Reshaping a nanobody interface against a winged helix regulator

The target was a winged helix-turn-helix transcriptional regulator from Candidatus Bathyarchaeota archaeon: MKLNDEDLKFAQKLRTFNEPLTLDEISERIGRSKTEVEKRMSRLVKADVVKVFIRQNDKGKLVAKYVIL

The starting nanobody, numbered sequentially along its chain like the target, was: QVQLQESGGGLVQPGGSLRLSCAASGSDISLSVLGWYRQAPGKQREPVAISLSPSNTRYAEPVKGRFTISRDNAQNKVYLQMNSLKPEDTAVYYCWLLPPGDTGESWGQGTQVTVSS

Computed backbone of the complex, before any changes:
């Protein structure tokens, strides 16, 4: 699967965070809608560029977190 | 809210095969962590197969080489192919999904798999 220029720009920003984040946290930091973040992240995960982890949030609830290593 | 509907369970002889299906609604599974858990009588629910992403899957040791998890993102379905079934695989099998965001994990109602001669 090939990533387009917008995917690569998104990945460059994601790489700067240096920690696994939820999609909501990524949306807030990048300043883009959750829908657009989901679309880009789906492509990056499918391309195996992004690692996915299961973590607990501060309420003890399971959430998926995303990071580029 | 994500809803999960399982099917494909039943009674099968040792050495047989079953394919479990799970239809998801309310969320696109393409970004979700998803999998299958099982619970035998008197035991805790345990993970069987977890797909962290389309290319990253993990299996419980007792089912490695016999069970395969797969996704159909177009139909929003998750599958568990179970081959070479053994009596110790008898359990209620639950579809499990962890969508992106803070909505939390979702569980199906479970489907009974009974492996008996």
């Amino acid at each position: 699967m090939k990533l387009n220029d917008e995917d690569l720009k998104f990945a460059q920003k994601l790489r700067t965070f240096n920690e696994p984040l939820t999609l909501d946290e990524i949306s807030e930091r990048i300043g883009r809608s959750k829908t657009e973040v989901e679309k880009r992240m789906s492509r990056l995960v499918k391309a195996d560029v992004v690692k996915v982890f299961i973590r607990q949030n501060d309420k003890g609830k399971l959430v998926a977190k995303y990071v580029i290593l | 809210q994500v809803q999960l509907q399982e099917s494909g369970g039943g009674l099968v002889q040792p050495g047989g095969s079953l394919r479990l299906s799970c239809a998801a609604s309310g969320s696109d599974i393409s970004l979700s962590v998803l999998g299958w858990y099982r619970q035998a009588p008197g035991k805790q629910r345990e993970p069987v197969a977890i797909s962290l992403s389309p290319s990253n899957t993990r299996y419980a040791e007792p089912v490695k080489g016999r069970f395969t998890i797969s996704r159909d993102n177009a139909q929003n379905k998750v599958y568990l192919q179970m081959n070479s079934l053994k009596p110790e695989d008898t359990a209620v099998y639950y579809c499990w999904l962890l969508p992106p965001g803070d909505t939390g994990e979702s569980w199906g109602q479970g489907t009974q798999v009974t492996v008996s001669s």

All structures and binding effects described here were predicted by computation, and none was measured.

The first mutant combined L52V, S53D, L98I and T103W, and the predicted call was far worse. In the starting binder, L52 in CDR2 rested against target I54, while L98 in CDR3 lay against target I54, L62, V63 and A64. The mutant could not be placed reliably. Reshaping both leucines may have spoiled this hydrophobic fit, but no swap could be blamed individually. The starting design remained the template, meaning the best design so far, on which each new mutant was built.

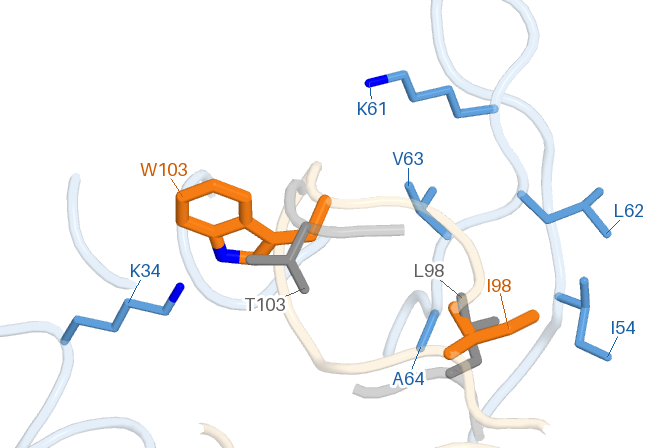
Binder swaps L98I and T103W, old side chains gray and new ones orange, with target K34, I54, K61, L62, V63 and A64 in blue. These views use one predicted model apiece and draw its polar contacts as dashes; the text follows the consensus of the predictions, so the two can differ.

On a quick pass, G101N, D102S, G104D and E105I together seemed to hurt predicted binding badly. Three of these CDR3 positions had only brushed the target, while binder D102 made a backbone hydrogen bond to target K61. The mutant had no dependable binding geometry, so contacts could not reveal which swap mattered.

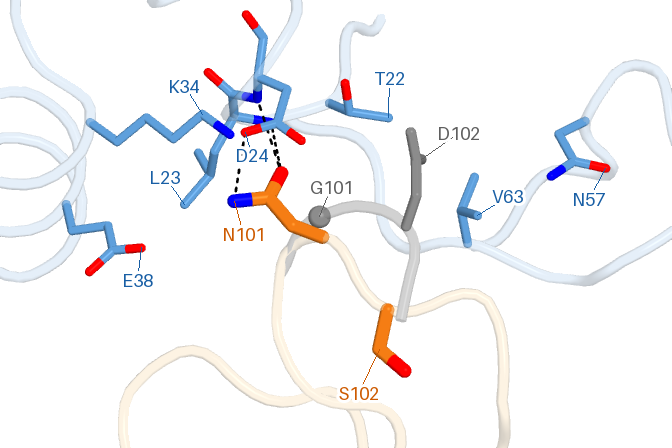
Binder swaps G101N and D102S with target L23, D24, K34, N57 and V63.

With G104S alone, the modelled interface was likely worse than the template's. Binder G104 had only grazed target K61 and L62, yet adding even a small side chain left the complex uncertain. Glycine can adopt backbone angles that other residues resist, and the loop may have needed that freedom.

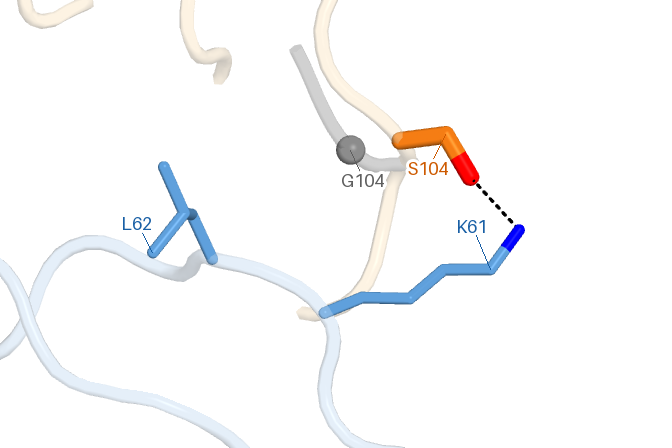
Binder swap G104S with target K61 and L62.

When introduced into the binder, G104D impaired predicted binding. The aspartate formed a salt bridge with target K61, and binder D102 gained a backbone hydrogen bond to target D24. However, binder D102 and T103 both lost their backbone hydrogen bonds to K61, suggesting that the charge pair came at the price of a rearranged loop.

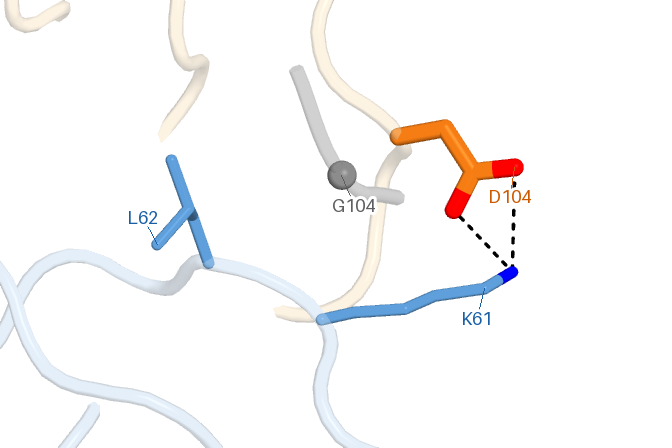
Binder swap G104D with target K61 and L62.

For L52N, the predicted call was far better. The leucine had leaned on target I54, whereas the asparagine lay against target V52 and hydrogen-bonded to its backbone. That valine belongs to a strand, and an amide side chain is well suited to pairing with a strand's exposed backbone. This gain apparently outweighed the loss of the backbone hydrogen bond from binder T103 to target K61. The mutant became the template.

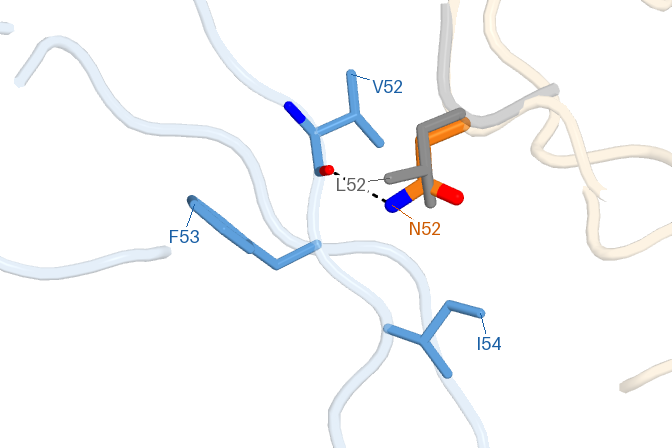
Binder swap L52N with target V52, F53 and I54.

A quick look at L31Y suggested a large loss of predicted binding. Binder L31, in CDR1, had nestled among E38, M41, S42 and V45 on a target helix and made a backbone hydrogen bond to target Y66. With tyrosine, no convincing complex emerged. Its long, rigid ring probably did not fit the space that leucine filled.

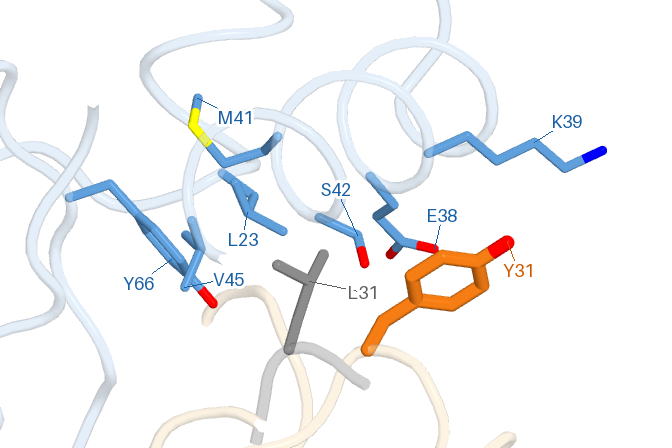
Binder swap L31Y with target E38, M41, S42, V45 and Y66.

The interface computed for G104Y was likely far worse than the template's. Where glycine had made little contact, tyrosine pressed against target K61, and binder D102 gained a backbone hydrogen bond to target D24. These added contacts did not explain the loss, which again pointed toward a need for glycine in the loop.

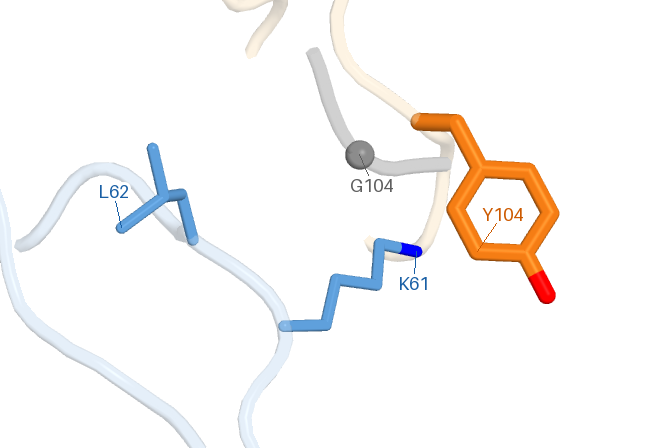
Binder swap G104Y with target K61 and L62.

Placed in CDR2, S55D weakened predicted binding. Binder S55 had hydrogen-bonded to D48 in a target loop. Aspartate replaced that hydroxyl donor with a negative charge close to another, so repulsion was a plausible cause. Binder L31 also lost its packing against target V45.

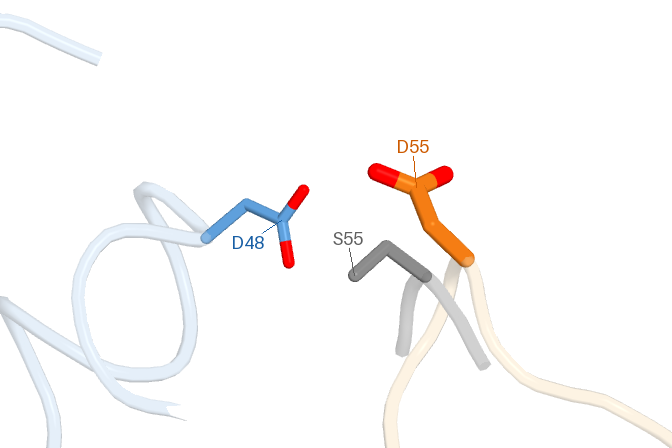
Binder swap S55D with target D48.

G104D was tried again, now alongside the retained L52N, and the computed call was worse. The aspartate lay against target K61 and formed a salt bridge with it, while binder D102 lost its backbone hydrogen bond to that lysine. In both backgrounds, an attractive charge pair had failed to compensate for replacing glycine.

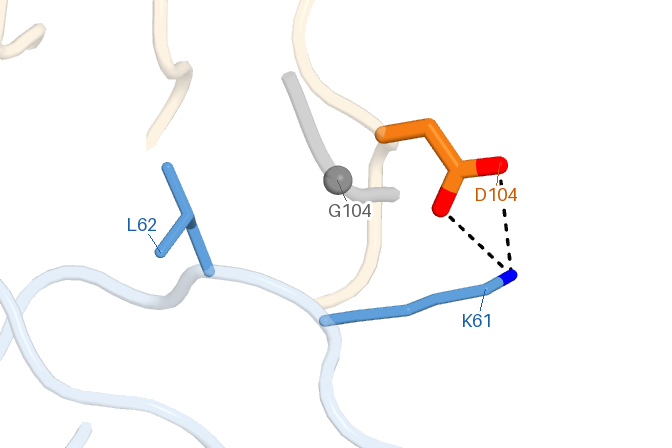
Binder swap G104D with target K61 and L62.

At a glance, L31F seemed to damage predicted binding severely. Leucine's fit against the target helix gave way to a complex that could not be modelled with confidence. Because phenylalanine lacks tyrosine's hydroxyl and still fared badly, the bulk or flat shape of the ring was the likelier problem for both.

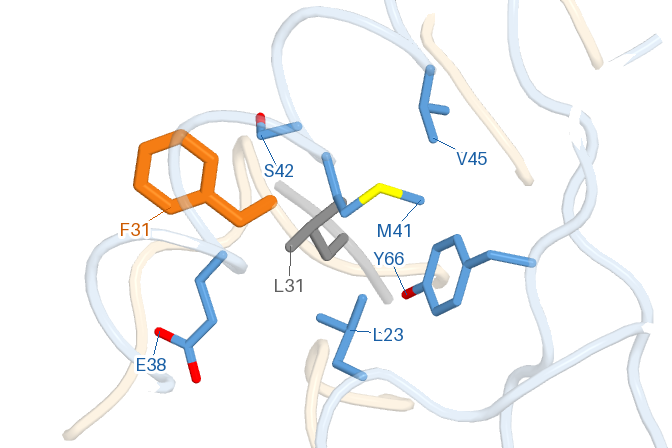
Binder swap L31F with target L23, E38, M41, S42, V45 and Y66.

For D102G, the predicted interface was likely much poorer than the template's. Binder D102 had sat near the like charge of target D24 while making its backbone hydrogen bond to target K61. Glycine removed the charge but lost the bond, and only skimmed target N57 and V63. Binder P100 gained contact with target Y66, to no net benefit. Extra flexibility here may have cost more than relieving the repulsion gained.

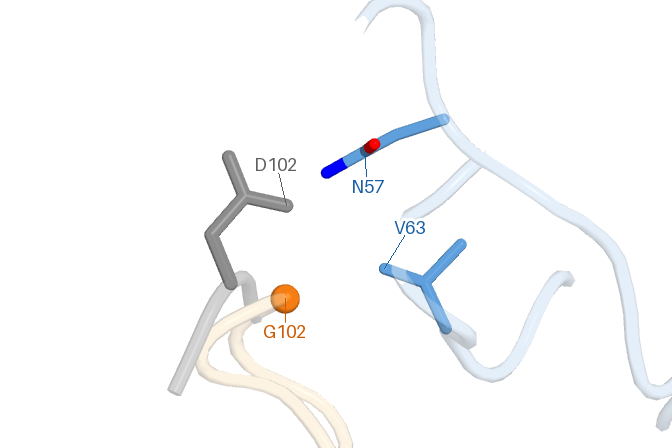
Binder swap D102G with target N57 and V63.

Once introduced, S53M greatly impaired modelled binding. Binder S53 had lightly touched target V45 and V52, and methionine packed against both. But binder L31 lost its packing on target V45, binder N52 lost its packing on target V52, and binder D102 lost its backbone hydrogen bond to target K61. The long side chain seemed to win its contacts by displacing its neighbours.

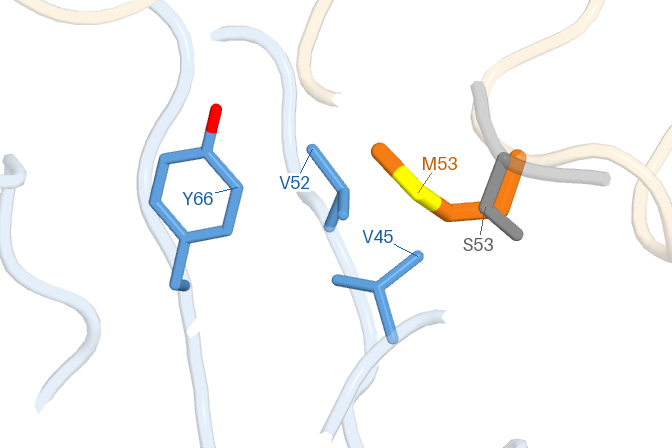
Binder swap S53M with target V45, V52 and Y66.

For S30I, the predicted call was better. This CDR1 serine had hydrogen-bonded to target S42 in the starting design but hardly reached it in the current template. Isoleucine settled against target V45 and K46. A valine and the hydrocarbon stem of a lysine offer a nonpolar surface, which probably suited the branched hydrophobic side chain. S30I joined L52N in the template.

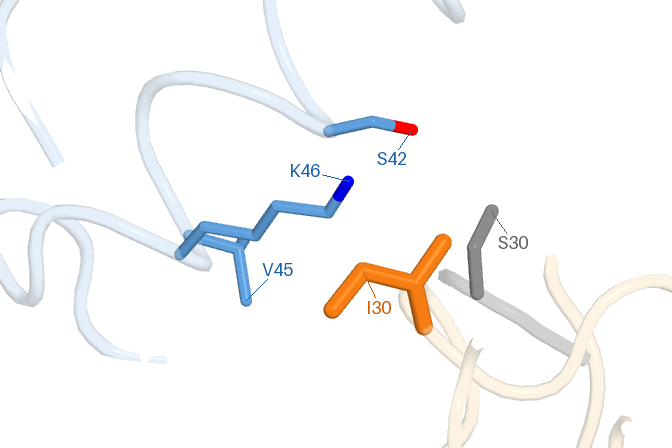
Binder swap S30I with target S42, V45 and K46.

A quick pass on L31D indicated a steep drop in expected binding. Leucine had covered a helical patch that included target M41 and V45, and the aspartate mutant found no reliable placement. Burying a charge there would probably be costly. Together with the aromatic swaps, this suggested that the site selected for both shape and nonpolar character.

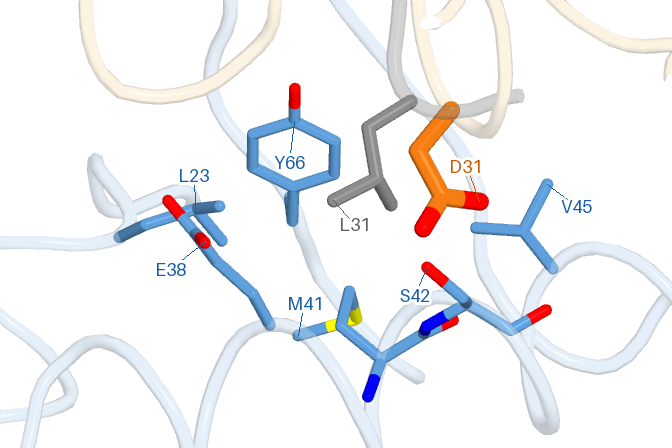
Binder swap L31D, laid onto the earlier design's pose, with target E38, M41, S42, V45 and Y66.

With I30Q, N52L, S53V and S55Y combined, the computed interface was likely far worse than the template's. Binder Q30 touched target S42 and K46 but no longer V45. Binder L52 returned to target I54 and gave up the hydrogen bond to the backbone of target V52, a residue that binder V53 now rested against. Binder Y55 traded serine's hydrogen bond to target D48 for packing on target V45 and D48 and a bond to the backbone of target V50. Undoing both earlier gains plausibly contributed, although the swaps were not separated.

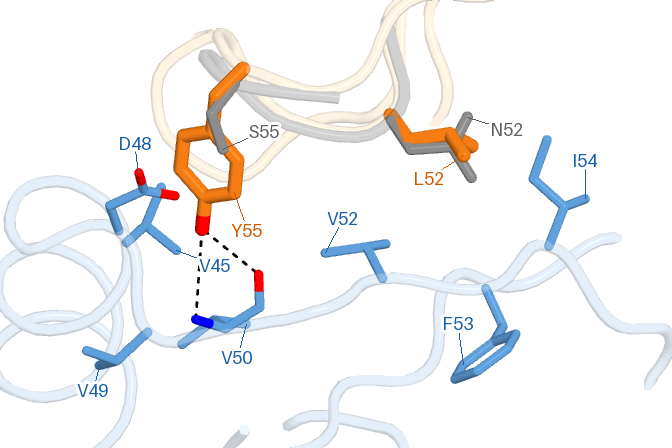
Binder swaps S55Y and N52L with target V45, D48, V50, V52 and I54.

When built into CDR3, G104P reduced predicted binding. Glycine had just reached target L62, and proline kept no lasting contact with the target. So small a contact change explained little. Proline restricts the backbone, however, and its result fitted the idea that this position needed glycine's freedom.

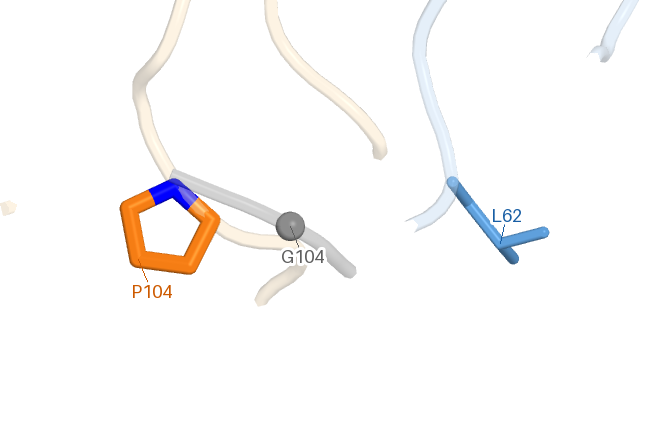
Binder swap G104P with target L62.

For L98K, the computed call was far worse. In the template, binder L98 lay across target I54, L62 and V63, all hydrophobic strand residues. With lysine, the binding arrangement became uncertain, probably because that surface offered nothing to compensate for burying a positive charge.

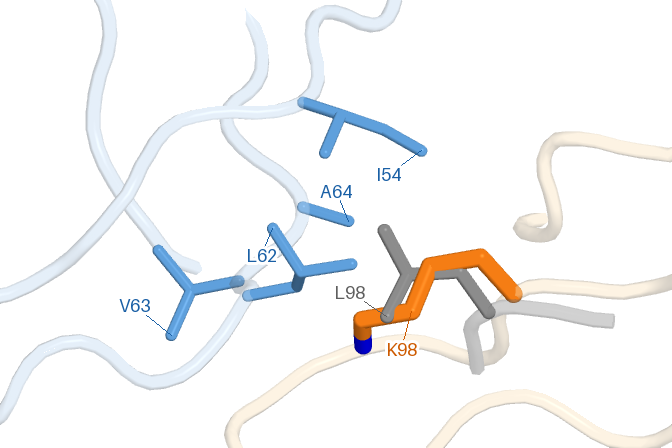
Binder swap L98K with target I54, L62, V63 and A64.

On a quick reading, S53T, N56Q, G101N and D102E together seemed to help predicted binding. Binder T53 packed against target V52, which serine had only grazed. Binder N56 had made no consistent contact, but the longer Q56 reached target K51 and hydrogen-bonded to the backbone of target V52. Binder N101, like the glycine before it, scarcely met target K34 and V63. Binder D102 had by now only brushed target V63, whereas E102 packed against it and hydrogen-bonded to target N57, despite lying near the like charge of target D24. Added reach may have helped, but no single swap could take the credit. All four were kept.

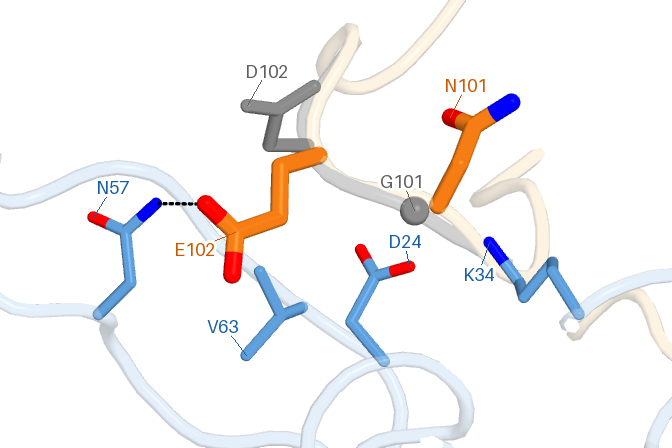
Binder swaps D102E and G101N with target D24, K34, N57 and V63.

The best design overall carried S30I, L52N, S53T, N56Q, G101N and D102E. It had a confidently modelled interface and was predicted to bind far better than the starting nanobody. Its sequence was: QVQLQESGGGLVQPGGSLRLSCAASGSDIILSVLGWYRQAPGKQREPVAISNTPSQTRYAEPVKGRFTISRDNAQNKVYLQMNSLKPEDTAVYYCWLLPPNETGESWGQGTQVTVSS

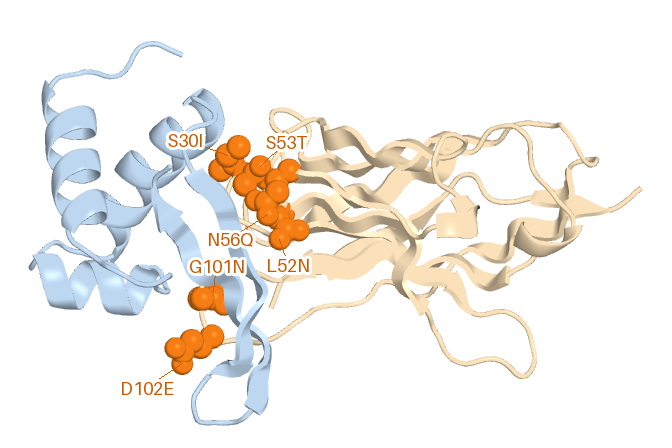
The whole final complex, with the target pale blue, the binder pale orange and the side chains that differ from the start as orange spheres.

The predictions favored a binder with two leucine anchors: L31 against the target helix around M41 and V45, and L98 against the target's hydrophobic strand surface around I54, L62 and V63. A branched nonpolar residue at binder position 30 extended the helix contact, while the unchanged binder V33 and P100 covered target I54 and L23, respectively. In CDR2, the predictions favored neutral hydrogen-bonding side chains, above all asparagine at 52 for the backbone of target V52, along with serine at 55 for target D48. Binder T53, Q56, N101 and E102 were favored as a set.

The same predictions argued against aromatic rings or aspartate at binder position 31, lysine at 98, a negative charge at 55, a long side chain at 53 and glycine at 102. At binder position 104, they favored keeping glycine over every replacement tried, even those that added a contact with the target.